# Replacing side chains in a minibinder against a NIPSNAP family protein

An aspartate projects from a helix of the target, a NIPSNAP family protein from Rhodobacterales, toward the lysines of a 94-residue minibinder. Beside it lies a nonpolar patch rimmed with charges. Every structure and binding effect described here is computed, not measured.

Target sequence: MLTCIIQYQIAHHKRAQFQTYARMWGEAIPRNGAELRGYFAPHEGSATLGYGIYDIPSLAEYEAYRARLAQDPLARAAFDLARDEQLLIREDRTFLHRIDRA

Starting binder: MSKDKLTKSMKKAYRELLKIIDENEDELGEESFYNKVFLDLLVKIFEIYRENKDNEKVKKIKKAMKEVLFASDVDERIKKLEELLDAMKEVIKN

Predicted starting complex, target first:
């Protein structure tokens, strides 16, 4: 099981657009087979730092997931919205494995 | 014909939007409305746009849909929904 953490730097004055973007992913991620842990917008500290976090079984499943996203009209709409609104300055993905507790 | 396909697709989307609004009148101010009930309509409109990128009426519809999504409060969102319906009717009437 892997956890994907997406760190976003949101463009100034694009918080409403980011909220819409996050809601679209809130539907698209689970229906394409990843387990959404949540989307998180700035509250205190950084005004532009946001996160999207989901679990996926493996990098092989991540590749298959990306192929399914490419065919999902909602995911396509989310990509179009980000481009149209120029809402993201930066987007970084990190894939982490869980350290099991005893 | 491409124009006939556009008119049929938009008429279906328009009727679906009217049904959604009628069935969810008390929820038009709630974010859950837009996340669950509205998403399928949103996708349909964006797909129509992708097949009709050069059509100015379809461009207006895409812009109106984004304004519904970006509205800052319930009163503005309802007003933007009305504008979206009007823009869709312009495609259907032609």
């Amino acid at each position: 099981m892997l956890t994907c953490i997406i760190q976003y730097q949101i463009a100034h004055h694009k918080r409403a657009q980011f909220q819409t973007y996050a809601r679209m992913w809130g539907e698209a991620i689970p229906r394409n087979g990843a387990e959404l842990r949540g989307y998180f917008a700035p509250h205190e500290g950084s005004a532009t730092l946001g996160y999207g976090i989901y679990d996926i079984p493996s990098l092989a499943e991540y590749e298959a997931y990306r192929a399914r996203l490419a065919q999902d009209p909602l995911a396509r709409a989310a990509f179009d919205l980000a481009r149209d609104e120029q809402l993201l300055i930066r987007e970084d993905r990190t894939f982490l494995h869980r350290i099991d507790r005893a | 014909m491409s124009k006939d396909k556009l008119t049929k697709s938009m008429k279906k989307a328009y009727r679906e939007l009217l049904k959604i609004i009628d069935e969810n009148e008390d929820e038009l101010g709630e974010e859950s409305f837009y996340n669950k009930v509205f998403l399928d309509l949103l996708v349909k409109i964006f797909e129509i746009y992708r097949e009709n990128k050069d059509n100015e009426k379809v461009k207006k519809i895409k812009k109106a849909m984004k304004e519904v999504l970006f509205a800052s409060d319930v009163d503005e969102r309802i007003k933007k929904l009305e504008e979206l319906l009007d823009a869709m009717k312009e495609v259907i009437k032609n």

Binder helix 2 lays Leu42, Val43 and Phe46 across the target's Met24, Pro73, Leu74 and Ala77. From helix 3, Lys62 and Lys66 reach that aspartate, target Asp84, while Phe70 packs nearby. Each variant is built on the running best, initially the starting binder, and compared with it.

## E31W+K62F+L69F

Under E31W+K62F+L69F, predicted affinity goes down, and the variant is dropped. Binder Glu31 and Lys62 had formed salt bridges with target Arg23 and Asp84, while Leu69 grazed target Thr20. Aromatic rings cannot supply those charges, but the variant has no reliable bound structure, and no single replacement can be blamed.

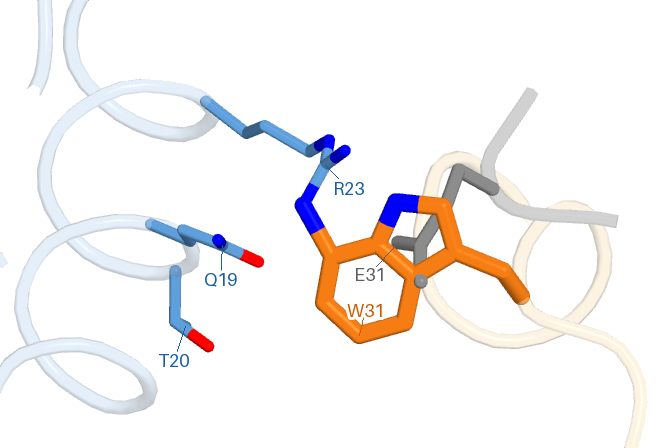
E31W beside target Gln19, Thr20 and Arg23, with the old side chain gray, the new one orange and target residues blue. Only one of the repeated predictions is pictured each time, with dashes for its possible hydrogen bonds; some don't hold up in repeat predictions, and the text doesn't count them.

## F33Y

F33Y is a probable improvement in predicted binding and becomes the running best. Neither ring makes lasting contact with the target from this binder loop. Elsewhere, binder Glu47 gains a salt bridge to target Arg76, but the contacts do not explain how the added hydroxyl helps.

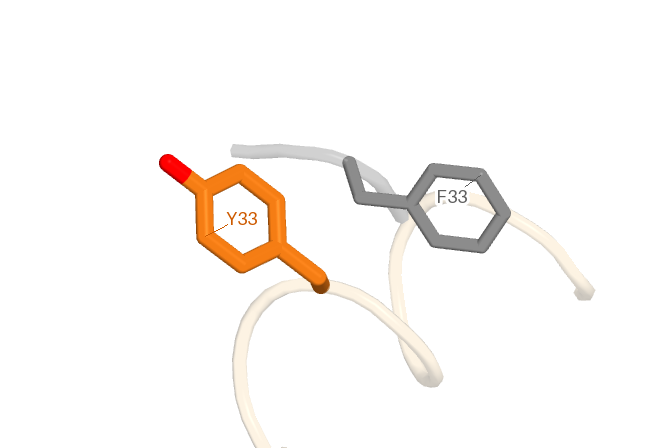
F33Y, with no target residue near enough to draw.

## K66F

As a result of K66F, computed affinity decreases sharply, so Lys66 stays. This lysine on binder helix 3 pairs with target Asp84 and Glu85. Phenylalanine offers those carboxylates no positive charge, which may be why no convincing complex emerges.

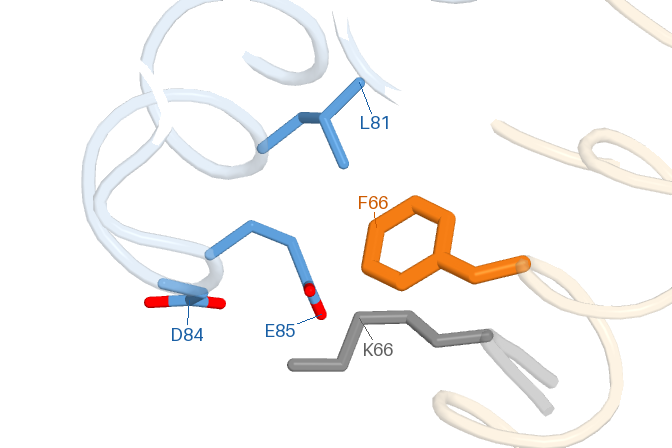
K66F beside target Leu81, Asp84 and Glu85.

## S32F+N35Y+F70E

With S32F+N35Y+F70E, the binder is expected to bind far less avidly, and the variant is discarded. In the binder loop, Ser32 had no stable contact and Asn35 only brushed the target, whereas Phe70 on helix 3 rested against target Gln17, Leu81 and Glu85. Trading that ring for an acid near Glu85 is a plausible cause, though it is not isolated and the variant's placement is uncertain.

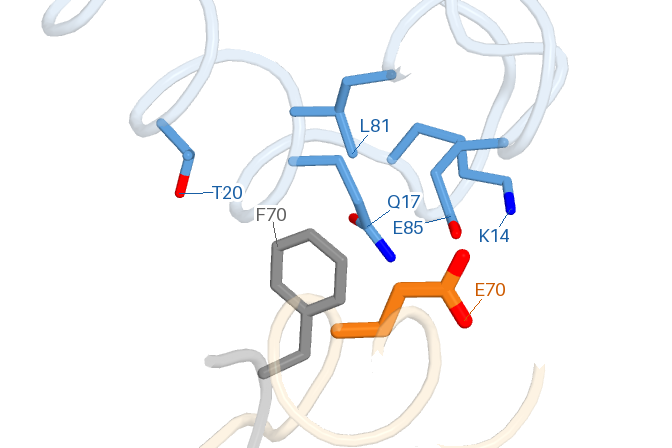
F70E, laid onto the earlier design's pose, near target Gln17, Thr20, Leu81 and Glu85.

## V43G

V43G is predicted to be roughly neutral for binding and is not kept. Valine on binder helix 2 sits against target Pro73, Leu74 and Ala77, which glycine hardly reaches. New packing of binder Tyr34 on target Arg23 and binder Lys36 on target Glu27 may compensate, although Lys36 also nears the target's positive Arg31.

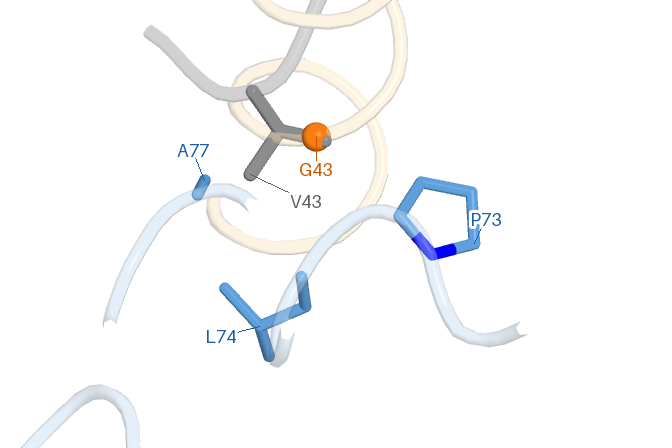
V43G opposite target Pro73, Leu74 and Ala77.

## E47V

Under E47V, modelled affinity falls steeply, so Glu47 remains. From binder helix 2, this glutamate leans on target Pro73 and pairs with target Arg76. Valine yields no dependable complex, perhaps because it is shorter, uncharged and less suited to a helix.

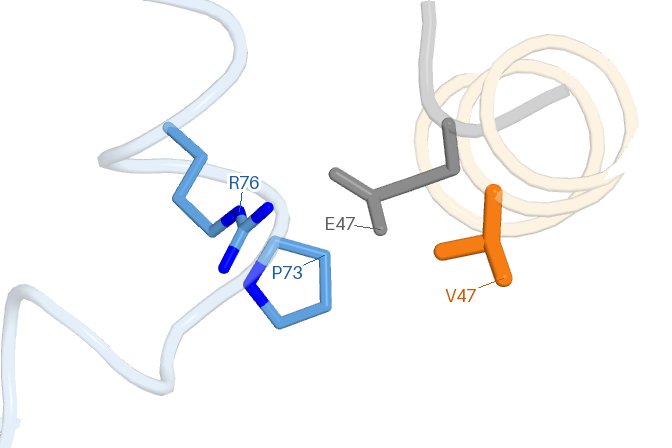
E47V near target Pro73 and Arg76.

## K62Y

K62Y is a probable wash for predicted affinity, and the binder keeps Lys62. Tyrosine exchanges the salt bridge to target Asp84 for a hydrogen bond. Binder Lys66 and Leu69 gain packing on target Leu81 and Thr20, while binder Glu47 lets go of target Pro73 and Arg76. The gains and losses may cancel.

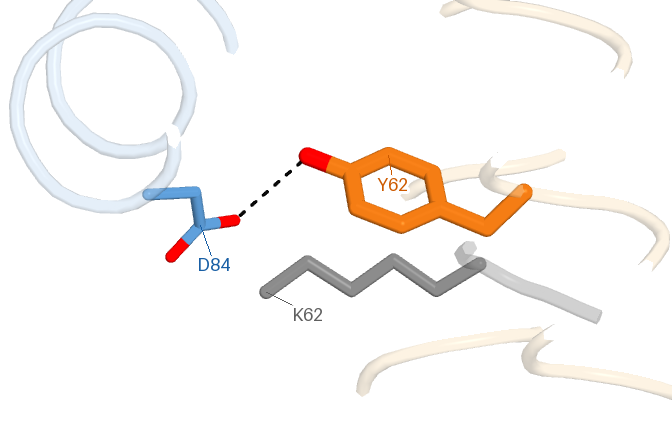
K62Y facing target Asp84.

## R15K+S32E+K62Q

As a result of R15K+S32E+K62Q, predicted affinity decreases greatly, and the variant, which cannot be placed reliably, is set aside. Of the original binder residues, only Lys62 held the target, at Asp84. Yet tyrosine was tolerated there, so lost charge alone is an incomplete explanation, and the replacements in helix 1 and the loop may contribute.

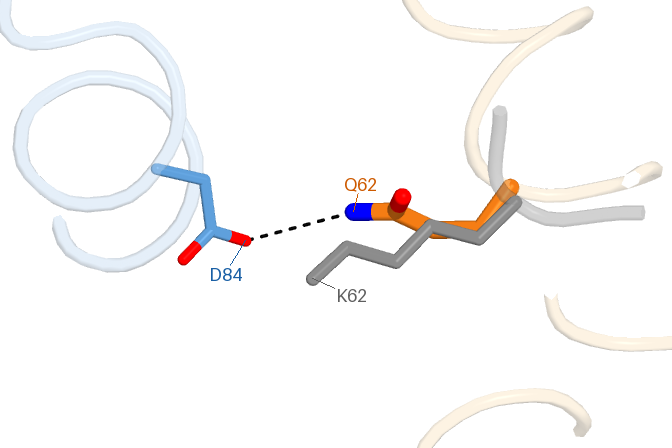
K62Q facing target Asp84.

## R50H

With R50H, the modelled binder may well bind less avidly, so Arg50 stays on helix 2. Histidine preserves packing against target Arg76 and removes a close approach of positive charges. However, binder Phe46 loses its packing on target Asp80 and Leu81. That may outweigh both the relief and a new salt bridge from binder Lys62 to Asp80.

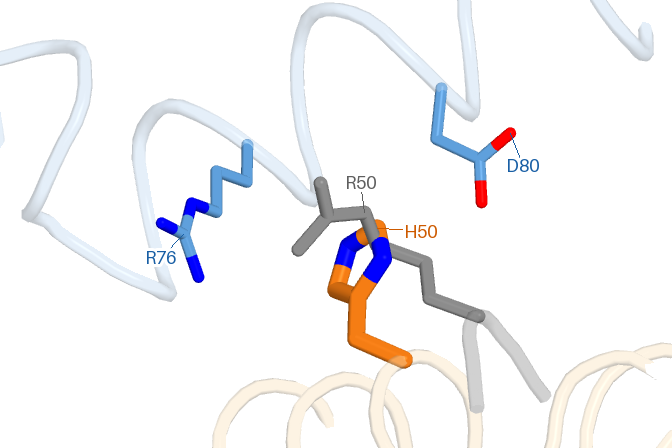
R50H beside target Arg76 and Asp80.

## F46K

F46K is predicted to be highly detrimental to binding and is rejected. The ring on binder helix 2 covers target Ala77, Asp80 and Leu81. Lysine might seem a match for the nearby acids, but it gives no credible complex, suggesting that this spot needs broad aromatic packing.

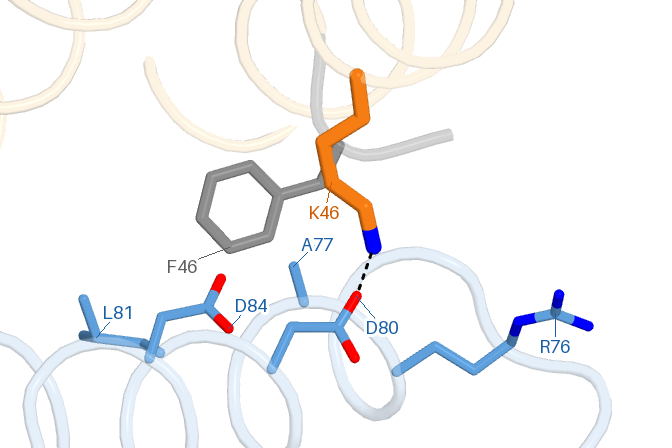
F46K among target Arg76, Ala77, Asp80, Leu81 and Asp84.

## N35S+L39A+L42M

Under N35S+L39A+L42M, computed affinity drops a long way, and the running best stands. Binder Leu39 had rested on target Met24, with Leu42 just reaching it and Asn35 skimming target Thr20 and Arg23. Alanine may leave the methionine uncovered, but the bound arrangement is unresolved and the three effects cannot be separated.

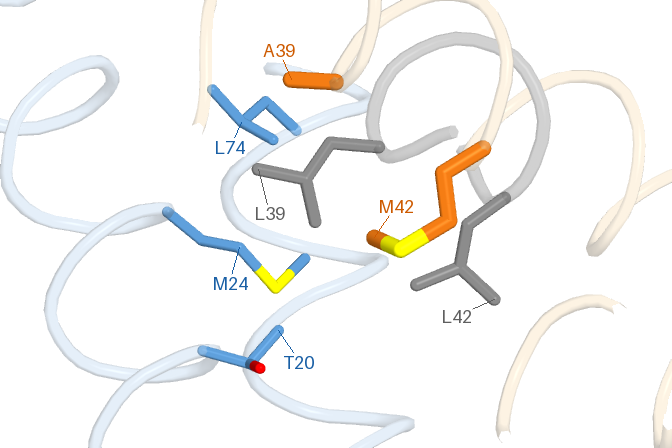
L39A+L42M near target Thr20, Met24 and Leu74.

## F46Y

F46Y brings a probable improvement in modelled binding and is carried forward. Tyrosine retains the ring's packing on target Ala77, Asp80 and Leu81 and adds a hydrogen bond to target Asp84. Binder Lys66 also settles against Leu81. The benefit plausibly comes from adding a polar contact without sacrificing the nonpolar ones.

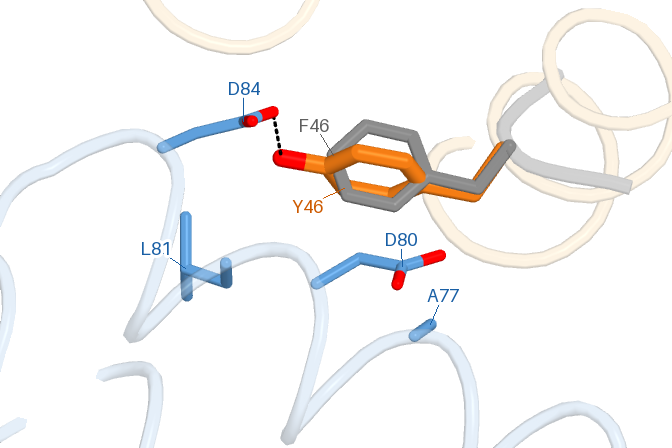
F46Y among target Ala77, Asp80, Leu81 and Asp84.

## V43A+E47A+D73S

As a result of V43A+E47A+D73S, expected affinity decreases severely, and the variant is dropped. Binder Ala43 no longer reaches target Ala77, Ala47 gives up target Pro73 and Arg76, and binder loop position 73 has no lasting contact either way. Binder Tyr46 and Lys66 also lose their bonds to target Asp84, so the disturbance appears to spread across the interface.

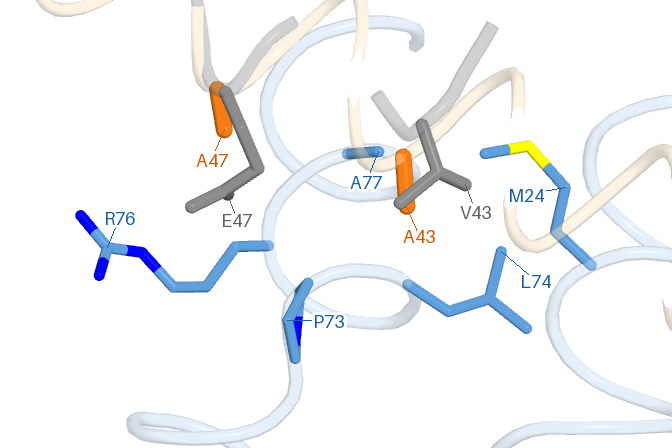
V43A+E47A near target Met24, Pro73, Leu74, Arg76 and Ala77.

## V43A

With V43A alone, the binder is predicted to bind less avidly, and the running best is unchanged. Alanine keeps target Pro73 and Leu74 but loses Ala77. Binder Asp40 gains a salt bridge to target Arg31, while binder Lys66 loses its bridge to target Asp84. Glycine was tolerated before Tyr46 arrived, so the cost of a small residue may depend on its surroundings.

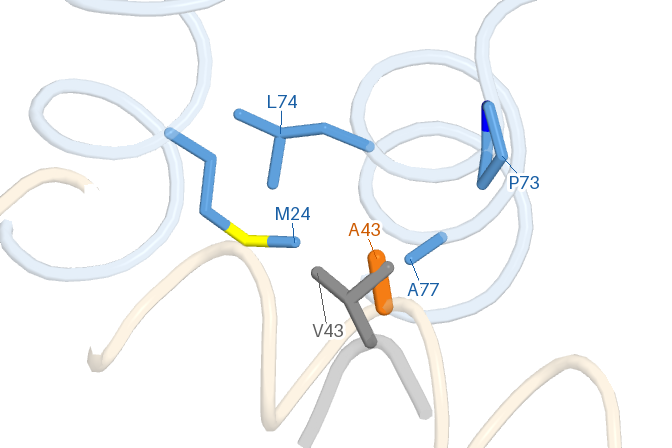
V43A opposite target Met24, Pro73, Leu74 and Ala77.

## K36P

K36P is computed to be very detrimental to binding, so Lys36 is retained. This residue on binder helix 2 forms a salt bridge with target Glu27. Proline removes the charge and constrains the backbone, and either effect could explain the lack of a well-defined complex.

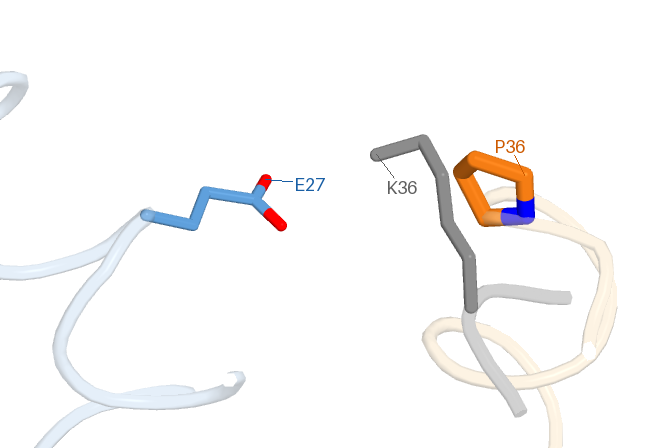
K36P, laid onto the earlier design's pose, beside target Glu27.

## V43F

Under V43F, predicted affinity plunges, and the replacement is discarded. The binder's valine fits against target Pro73, Leu74 and Ala77, whereas phenylalanine gives no trustworthy fit. The ring is probably too bulky for so close an approach.

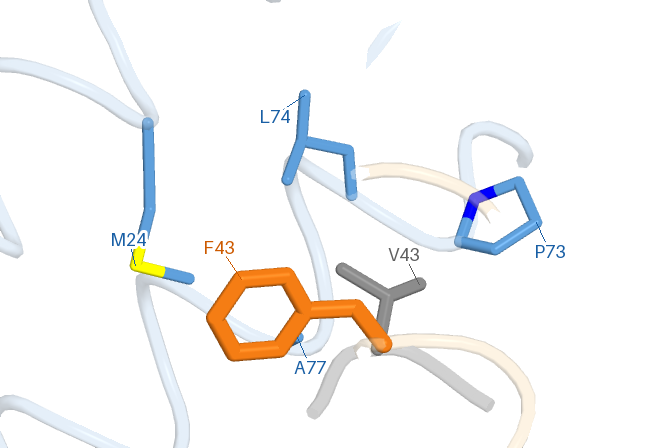
V43F opposite target Met24, Pro73, Leu74 and Ala77.

## E47R

E47R is a probable major impairment of predicted binding and is not adopted. The binder's glutamate had touched target Pro73 and paired with target Arg76. Arginine would bring like charges together, a reasonable cause, though the variant's own contacts cannot be established.

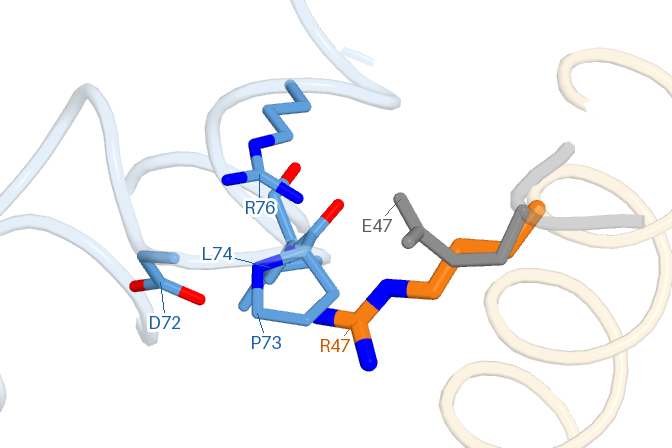
E47R, laid onto the earlier design's pose, near target Asp72, Pro73, Leu74 and Arg76.

## V43A+S72Q+V91A

As a result of V43A+S72Q+V91A, computed affinity increases, and all three enter the running best. Unlike serine, Gln72 reaches from its binder loop to pack against target Ala16 and hydrogen-bond to Gln19. Binder Leu69 adds a backbone hydrogen bond to target Thr20, and binder Asp40 pairs with target Arg31.

Binder Ala43 again loses target Ala77, and position 91 on helix 4 has no stable target contact before or after. Since V43A alone was unfavorable, Gln72 is the likeliest contributor, but no variant isolates it.

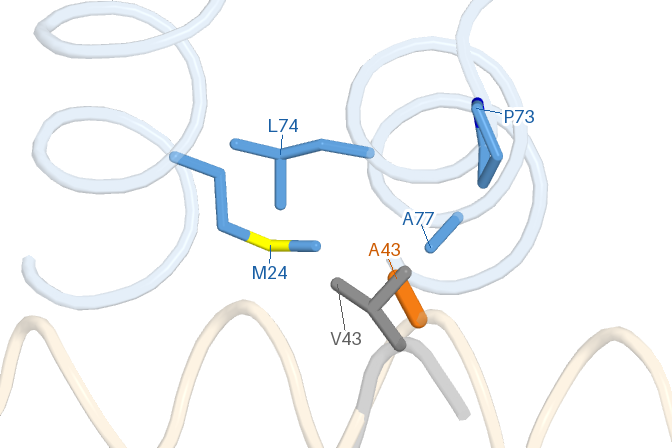
V43A beside target Met24, Pro73, Leu74 and Ala77.

## Y34Q+A43H+E47Q

With Y34Q+A43H+E47Q, the binder is expected to bind much less avidly, and the variant is rejected. Tyr34 in the binder loop had lain against target Arg23 and hydrogen-bonded to Glu27, while binder Ala43 and Glu47 both met target Pro73. Without a reliable complex, the lost ring, the added bulk and the lost charge all remain possible causes.

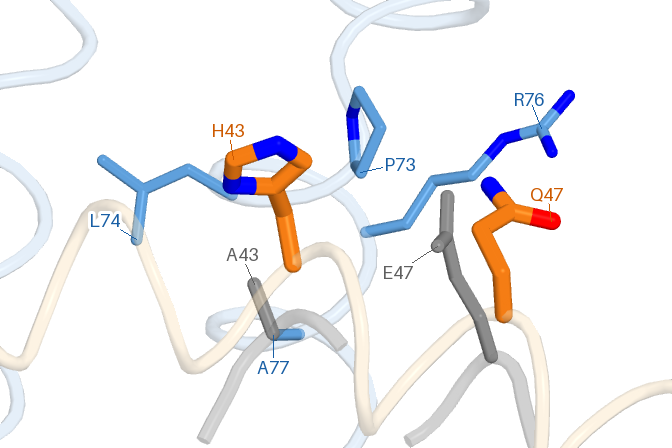
A43H+E47Q near target Pro73, Leu74, Arg76 and Ala77.

## What this target wants from a binder

The overall best carries F33Y+V43A+F46Y+S72Q+V91A. Its interface is modelled with confidence, and it is predicted to bind far better than the start.

Final binder: MSKDKLTKSMKKAYRELLKIIDENEDELGEESYYNKVFLDLLAKIYEIYRENKDNEKVKKIKKAMKEVLFAQDVDERIKKLEELLDAMKEAIKN

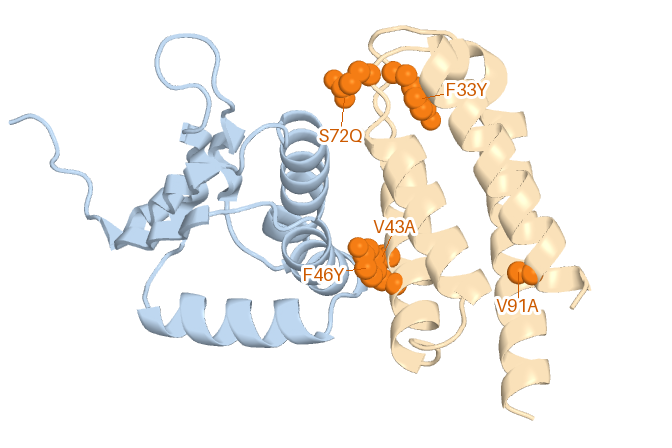
The whole final complex, with the target pale blue, the binder pale orange and side chains that differ from the start as orange spheres.

The predictions favor an aromatic ring at binder position 46, preferably tyrosine, which covers target Ala77 and Asp80 while hydrogen-bonding to Asp84. They also favor keeping binder Leu39 and Leu42 over target Met24, Phe70 against target Leu81, and Tyr34 against target Arg23, although that evidence comes from combined replacements.

Around this core, they favor binder Lys66 for target Asp84 and Glu85, Lys36 for target Glu27, and lysine or tyrosine at 62. Binder Glu47 and Arg50 outperform the alternatives tried, even though Glu47 ends without its salt bridge and Arg50, paired with target Asp80, remains near target Arg76. In the binder's loops, Tyr33 helps for reasons the contacts leave open, and Gln72 probably helps by extending the interface.

Binder position 43 should stay compact, with valine or, alongside Gln72 and Ala91, alanine. The predictions disfavor a bulky ring there, proline at 36, lysine at 46, valine or arginine at 47, and phenylalanine in place of the lysine at 66.